Interviewer: The target is a DUF4440 domain-containing protein from Nocardioides, or possibly one domain of it: MGDDVAAMDALFAPGPATVRGDPSGLVVGHQQIHDFRVGRGGAPPRRVVDVHVQRLGPDAAVVVAVTARLQGGQGLQTQVWRRSDVHPGPAGWAVVAAHVS

The starting nanobody, numbered sequentially along its chain, is: QVQLQESGGGLVQAGGSLRLSCATSTHLNRLYTMAWFRQAPGKEREFVAVLRLALDDTDYANSVKNRFTISRDNAKNTVYLQMNSLKPEDTAVYYCAAMPALVSRVEPEGVDNWGQGTQVTVSS

The predicted pose of the binder on its target:
């Protein structure tokens, strides 16, 4: 639950359109998101303590995750998830956009 | 740490039905994704069905689609696998699995907690 770089890579949709932002800026593309995380040395440890989901039809959802940081404090992430039959592995859902605060 | 206990396995004739149960030690809420996997002798553990509680979504391996149904009863903290039209190829140990709420792929490597398994044997 606290591991982040490999788990977060697996969450994001592959390809050049996937995006991730935080207060320091926007990163566009799955490879670029991977490179951002490796260059930072991963994310600070976090635990998801709540989620709120709004389905946007059968193939999309908006997810707001409430996280608790190991060092204290709270974070929020808004994520857009999309169902994709092309995503590797069974039951393919992936994050196509995320904003992390 | 959630603990999982499967039950309901057994011997059944081809074409028959069984319902597996997975009792959980905690309330099933949107912070969990629950799944069934199976392992036949000499094979690797393979995905069968998933219930993503956060997304209110279910999905199935192609080999069991339209024959198996995953469901839950929150009052009983139990996940079910209804198995219909059973085939000898469905013979395996069936495992209940708990994963984080937000998982992209449903693979054994992503499982936080496994049950001990229940044997299903389908005779021809």
């Amino acid at each position: 639950m606290g591991d982040d770089v490999a788990a977060m890579d697996a969450l994001f949709a592959p390809g050049p359109a996937t995006v991730r932002g935080d207060p320091s800026g926007l990163v566009v593309g799955h490879q670029q998101i991977h490179d951002f995380r490796v260059g930072r040395g991963g994310a600070p440890p976090r635990r998801v303590v709540d989620v709120h989901v709004q389905r946007l039809g059968p193939d999309a959802a908006v997810v707001v995750a409430v996280t608790a940081r190991l060092q204290g404090g709270q974070g929020l992430q808004t994520q857009v998830w999309r169902r994709s039959d092309v995503h590797p592995g069974p039951a393919g859902w992936a994050v196509v956009a995320a904003h992390v605060s | 740490q959630v603990q999982l206990q499967e039950s309901g396995g057994g011997l059944v004739q081809a074409g028959g039905s069984l319902r597996l149960s997975c009792a959980t030690s905690t309330h099933l809420n949107r912070l969990y994704t629950m799944a069934w996997f199976r392992q036949a002798p000499g094979k690797e553990r393979e995905f069968v069905a998933v219930l993503r509680l956060a997304l209110d979504d279910t999905d199935y391996a192609n080999s069991v689609k339209n024959r198996f149904t995953i469901s839950r009863d929150n009052a009983k903290n139990t996940v079910y696998l209804q198995m219909n039209s059973l085939k000898p190829e469905d013979t395996a140990v069936y495992y209940c699995a708990a994963m984080p709420a937000l998982v992209s792929r449903v693979e054994p490597e992503g499982v936080d907690n496994w049950g001990q398994g229940t044997q299903v044997t389908v005779s021809s």

Where does it sit?

Designer: Across strands bearing the target's Val51, Trp81 and Trp93, with helical Leu11, Pro90 and Ala91 nearby. The site is largely hydrophobic, with charges at Asp50, Arg55 and Arg83. All structures and binding outcomes here come from computer prediction, not laboratory measurement.

Interviewer: Each variant is compared with the template, the best design so far. What does S104E do in CDR3?

Designer: It brings a large predicted loss. Ser104 lies against the target's Leu11 and hydrogen-bonds to His87 and the backbone of Ala10 and Trp93. With glutamate, the model finds no reliable placement, perhaps because a carboxylate is costly to bury there.

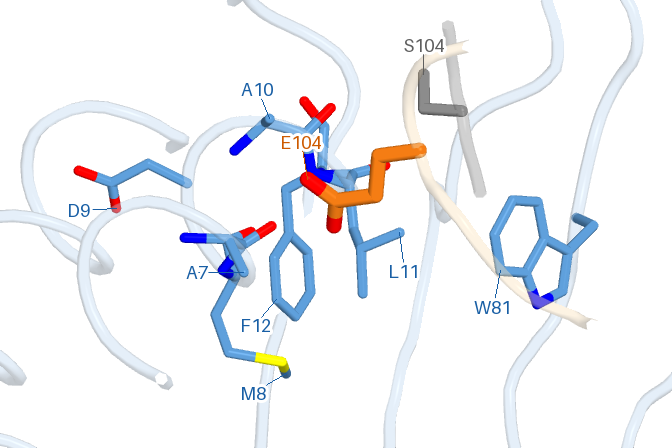
S104E overlaid on the template's pose near the target's Ala10, Leu11 and Trp81, with the old side chain gray, the new orange and target residues blue. In every panel, a dashed line is a polar contact in that particular model; the discussion ignores those that don't recur across predictions.

Interviewer: And R52P, in CDR2?

Designer: The calculation strongly disfavors it. Arg52 hydrogen-bonds to the target's Ala91 backbone and rests on Trp93. Proline can neither reach as far nor donate that bond, and may distort the loop. No dependable pose emerges.

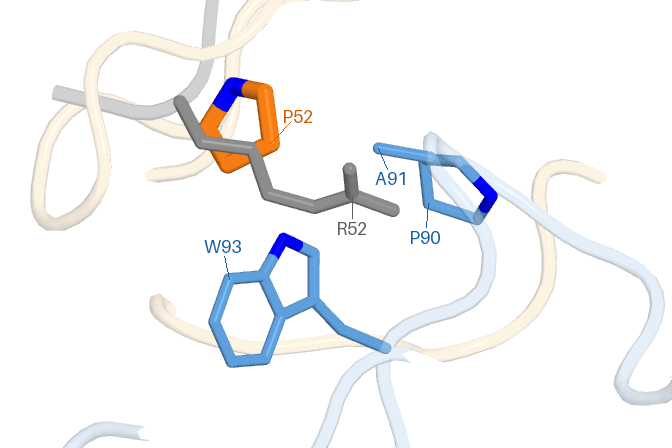
R52P beside the target's Pro90, Ala91 and Trp93.

Interviewer: What about P100K, in CDR3?

Designer: It is predicted to be very damaging, leaving the placement uncertain. Pro100 has no consistent target contact, so contacts don't explain this. Its ring may help shape the loop.

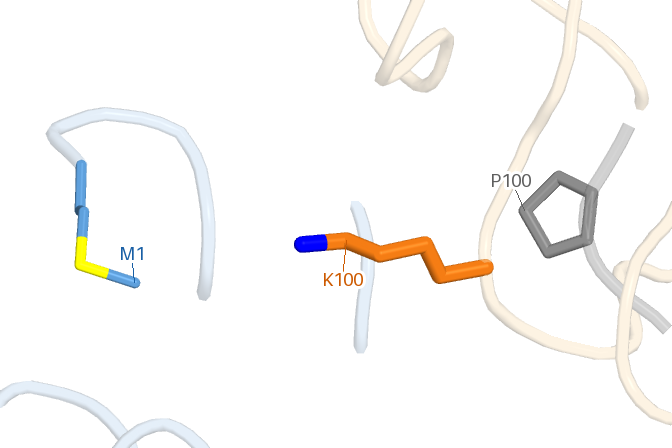
P100K with the target's Met1.

Interviewer: How does S104L fare?

Designer: It gives a predicted gain and becomes the template. Leucine gives up serine's side-chain hydrogen bonds but nestles among the target's Leu11, Trp81, Trp93, Ala94 and Val95, with a backbone hydrogen bond to Trp93. Filling this hydrophobic hollow seems worth more than the polar contacts.

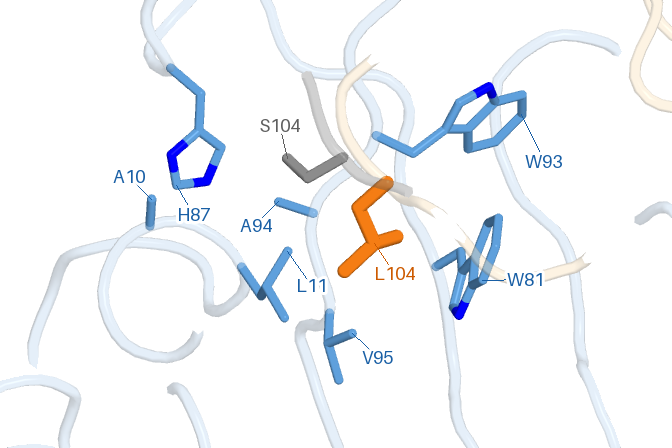
S104L among the target's Leu11, Trp81, Trp93 and Val95.

Interviewer: And L104R?

Designer: That is a poorer predicted binder. Arginine still lies along the target's Leu11 and Trp93 and hydrogen-bonds to the Phe12 backbone, but loses Trp81 and Val95. The binder's Leu55 also leaves Val53 and Trp81. A long charged chain apparently fits less well than leucine.

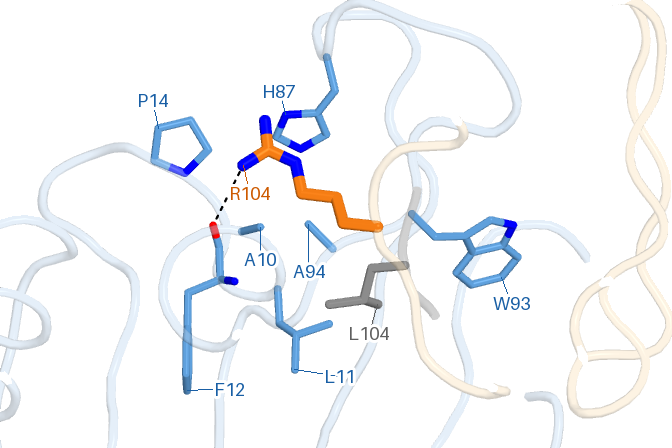
L104R near the target's Leu11, Phe12 and Trp93.

Interviewer: What happens with R30G + L55V?

Designer: By the model, it is far less likely to bind, with no trustworthy pose. In CDR1, glycine removes Arg30's salt bridge to the target's Asp50 and its hydrogen bond to the Val51 backbone. In CDR2, valine shortens a side chain touching Val53, Trp81 and Trp93. Either could be responsible.

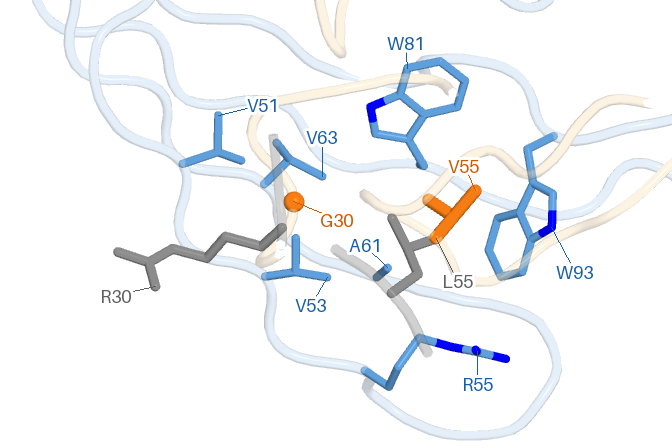
R30G + L55V with the target's Val51, Val53, Trp81 and Trp93.

Interviewer: And A101R, in CDR3?

Designer: A large predicted loss, again without a settled pose. Ala101 only grazes the target's Val51 and Trp81. Arginine may be too bulky and too charged for that nonpolar surface.

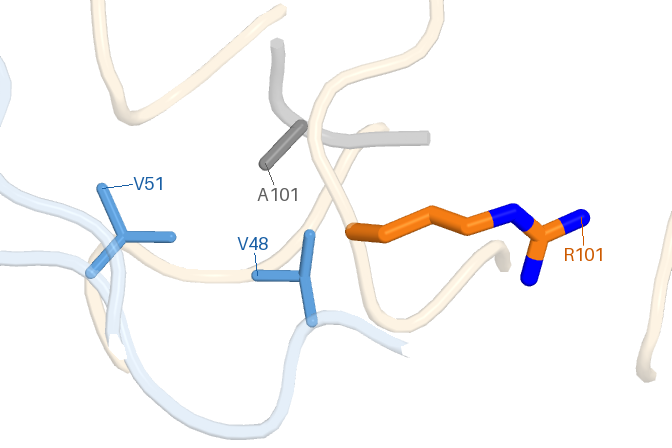
A101R near the target's Val48 and Val51.

Interviewer: What about its neighbor, with L102Q?

Designer: The calculation strongly favors it, making it the template. Leu102 touches the target's Val48, Val51, Val63 and Trp81, while glutamine keeps only the first two. The pose shifts: the binder's Val103 meets Leu11, Leu104 reaches Val63, and Arg52 leaves Trp93 to sit near the target's like-charged Arg55. Glutamine's own contacts don't explain the gain; the reseating may.

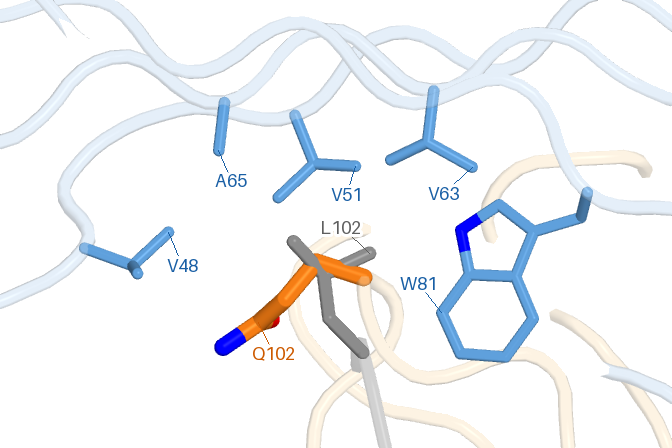
L102Q beside the target's Val48, Val51, Val63 and Trp81.

Interviewer: How does R105A do, further along CDR3?

Designer: It is a much poorer predicted binder. In this template, Arg105 hydrogen-bonds to the backbone of the target's Ala10 and Trp93 and lies against Leu11, Ala91 and Trp93. Alanine merely brushes the site, and the binder's Val106 loses its backbone hydrogen bond to Pro90.

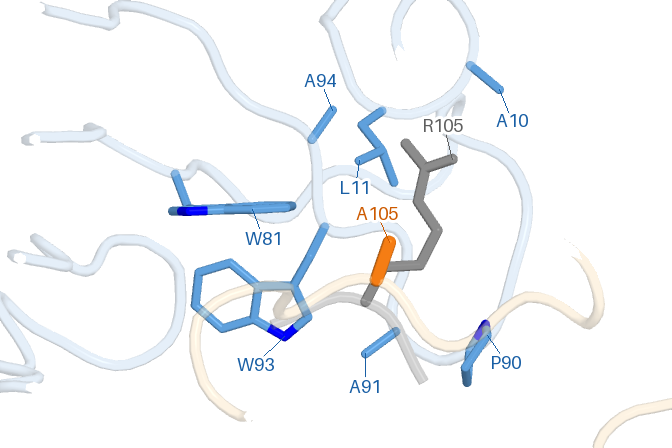
R105A with the target's Ala10, Leu11, Ala91 and Trp93.

Interviewer: And R105S?

Designer: Also strongly disfavored by the calculation. Serine makes only glancing contact, and the same Val106 bond disappears. A hydroxyl evidently cannot replace arginine's long reach and hydrogen-bonding tip.

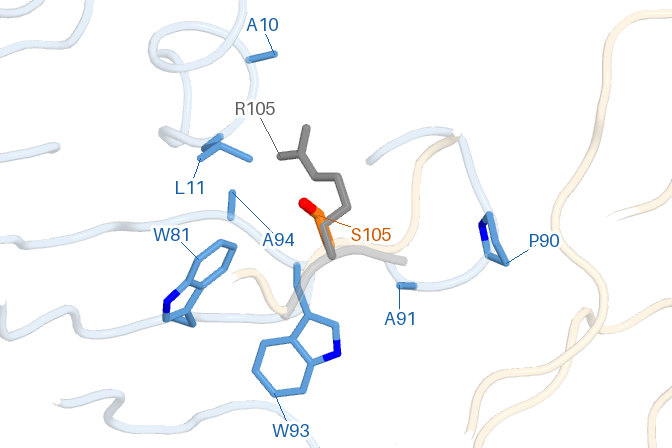
R105S with the target's Ala10, Leu11, Ala91 and Trp93.

Interviewer: What does D59E + E107K do?

Designer: The pair is predicted to be tolerated, without gain, so the template stays. In CDR2, Glu59 keeps aspartate's salt bridge to the target's Arg83 and adds contact with Pro90. In CDR3, Lys107 touches Ala91, where glutamate had no stable partner. These additions seem to count for little.

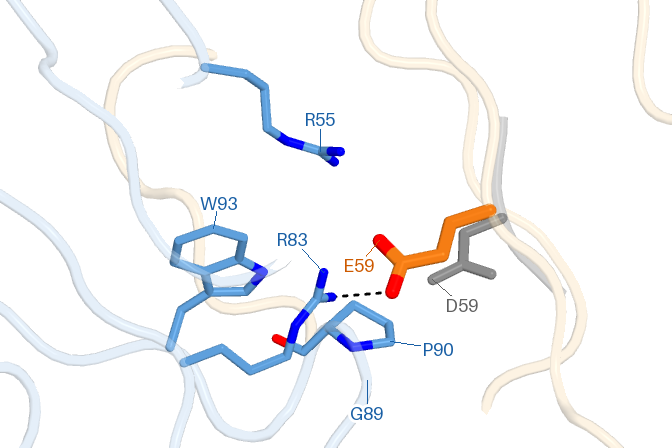
D59E near the target's Arg83 and Pro90.

Interviewer: And A101Y?

Designer: A predicted loss. Tyrosine covers the target's Val48, Val51 and Trp81, far more than alanine does, but the pose moves. The binder's Leu31 loses Val49 and Leu55 loses Val53, although Arg52 regains Ala91 and Trp93. As with arginine here, bulk may disturb the seating.

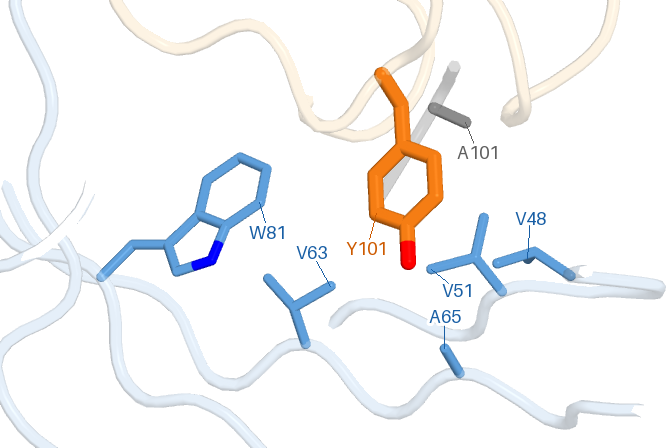
A101Y against the target's Val48, Val51 and Trp81.

Interviewer: What about V106I, in CDR3?

Designer: Predicted binding is essentially unchanged. Both residues rest on the target's Pro90 and share a backbone hydrogen bond with it, which needs no extra carbon.

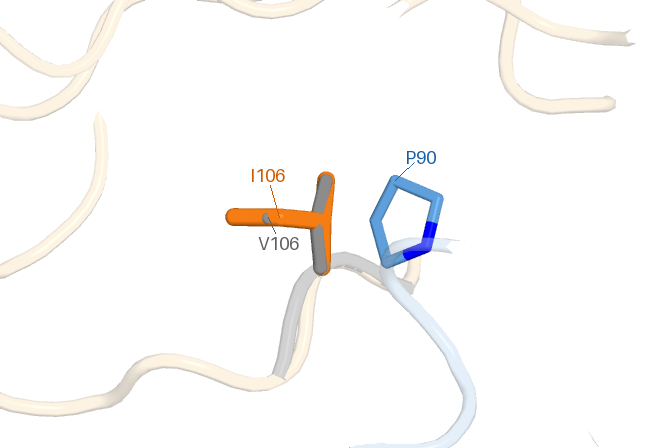
V106I beside the target's Pro90.

Interviewer: And V103I, in the same loop?

Designer: The calculation is indifferent, so valine stays. Either branched hydrophobic side chain touches the target's Leu11, and isoleucine finds no new partner.

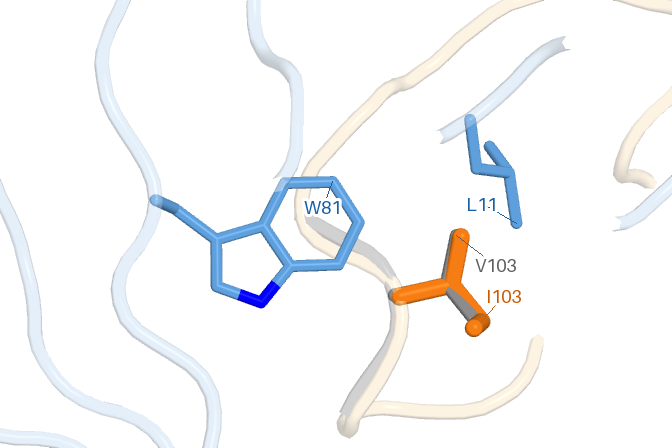
V103I near the target's Leu11 and Trp81.

Interviewer: How does R30Y fare?

Designer: It is predicted to be severely damaging, and the docking becomes uncertain. Tyrosine cannot reproduce Arg30's salt bridge to the target's Asp50, and may miss the Val51 backbone too. This single substitution suggests that losing arginine could suffice to explain the R30G + L55V result.

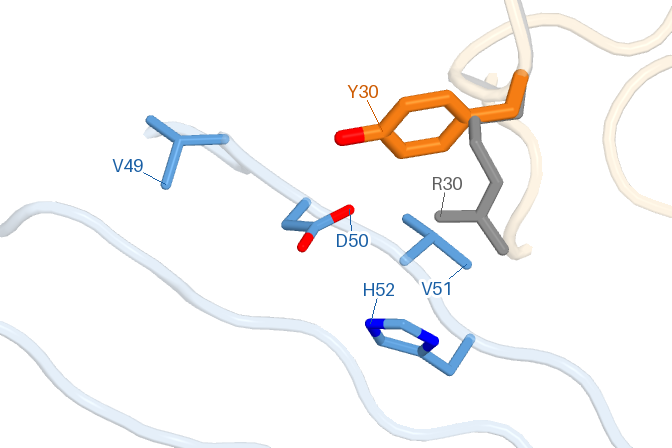
R30Y overlaid on the template's pose near the target's Asp50 and Val51.

Interviewer: And D59E + P100N?

Designer: It is less likely to bind, by the model. Glu59 keeps the bridge to the target's Arg83. Asn100 now touches Val48, while the binder's Gln102 leaves that residue for Val63, Ala65 and a hydrogen bond to Gln77. Given P100K, I suspect removing proline rearranges the loop, though the pair doesn't isolate that.

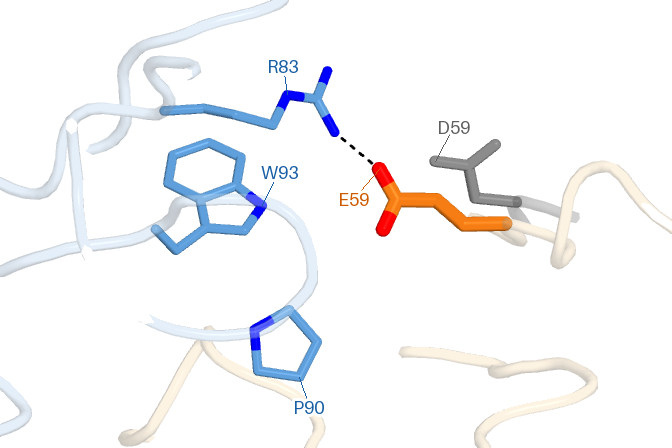
D59E with the target's Arg83, Pro90 and Trp93.

Interviewer: What about D59E + R105A?

Designer: A large predicted loss, as with R105A alone. Glu59 holds the target's Arg83, but Arg105's hydrogen bonds vanish, along with Val106's bond to Pro90. The longer acid doesn't compensate.

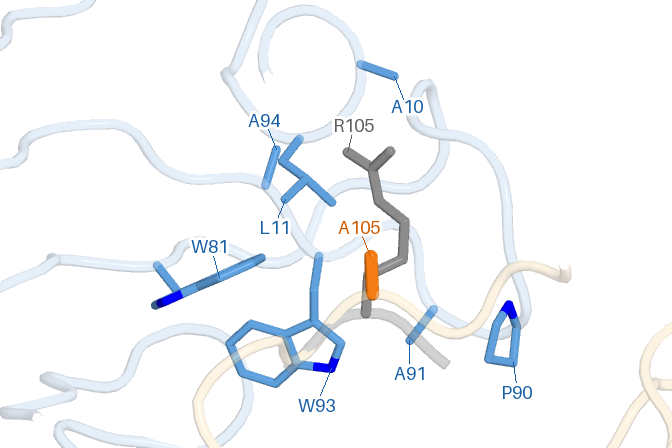
R105A near the target's Ala10, Leu11, Pro90 and Trp93.

Interviewer: And L55D + D59E?

Designer: It is a better predicted binder and becomes the template. The binder's Asp55 trades leucine's contact with the target's Val53 for a salt bridge to Arg55, which the binder's Asp57 now touches too. Glu59 bridges to Arg83 and meets Gly89 and Pro90. The new acid may ease the repulsion between the binder's Arg52 and the target's Arg55, but L55D never appears alone, so credit stays with the pair.

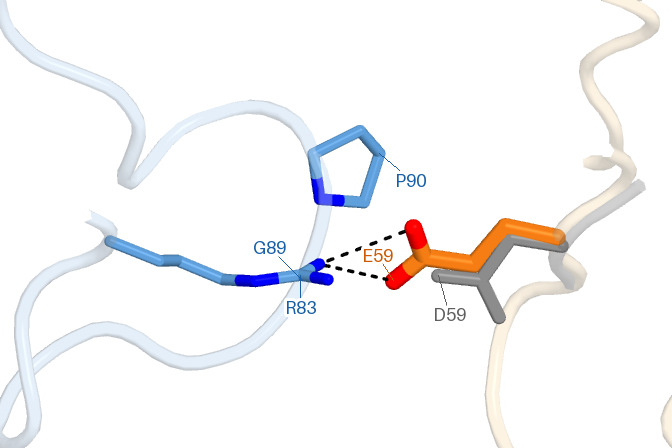
D59E beside the target's Arg83, Gly89 and Pro90.

Interviewer: Which design comes out best overall?

Designer: That one, carrying L55D + D59E + L102Q + S104L. It is a far better predicted binder than the start, with a confidently modelled interface: QVQLQESGGGLVQAGGSLRLSCATSTHLNRLYTMAWFRQAPGKEREFVAVLRLADDDTEYANSVKNRFTISRDNAKNTVYLQMNSLKPEDTAVYYCAAMPAQVLRVEPEGVDNWGQGTQVTVSS

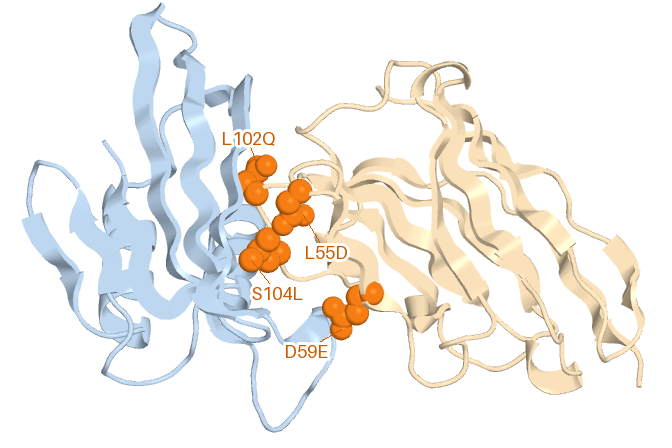
The final complex, with the target pale blue, the binder pale orange and side chains differing from the start as orange spheres.

Interviewer: So what does this target want from a binder?

Designer: The predictions favor a hydrophobic center with matched charges around it. In CDR3, they favor Leu104 against the target's Val63, Trp81 and Trp93, and Arg105 reaching the backbone of Ala10 and Trp93. Glutamine beats leucine at 102, while valine or isoleucine serves at 103 and 106. Around that center, they favor the binder's Arg30 opposite Asp50, and acids at 55, 57 and 59 facing the target's Arg55 and Arg83.

They disfavor charge at binder position 104, short side chains at 105, bulk at 101, proline at 52, and replacing Arg30 or Pro100. Extra contact alone is no guide, since how the whole nanobody sits appears to matter more.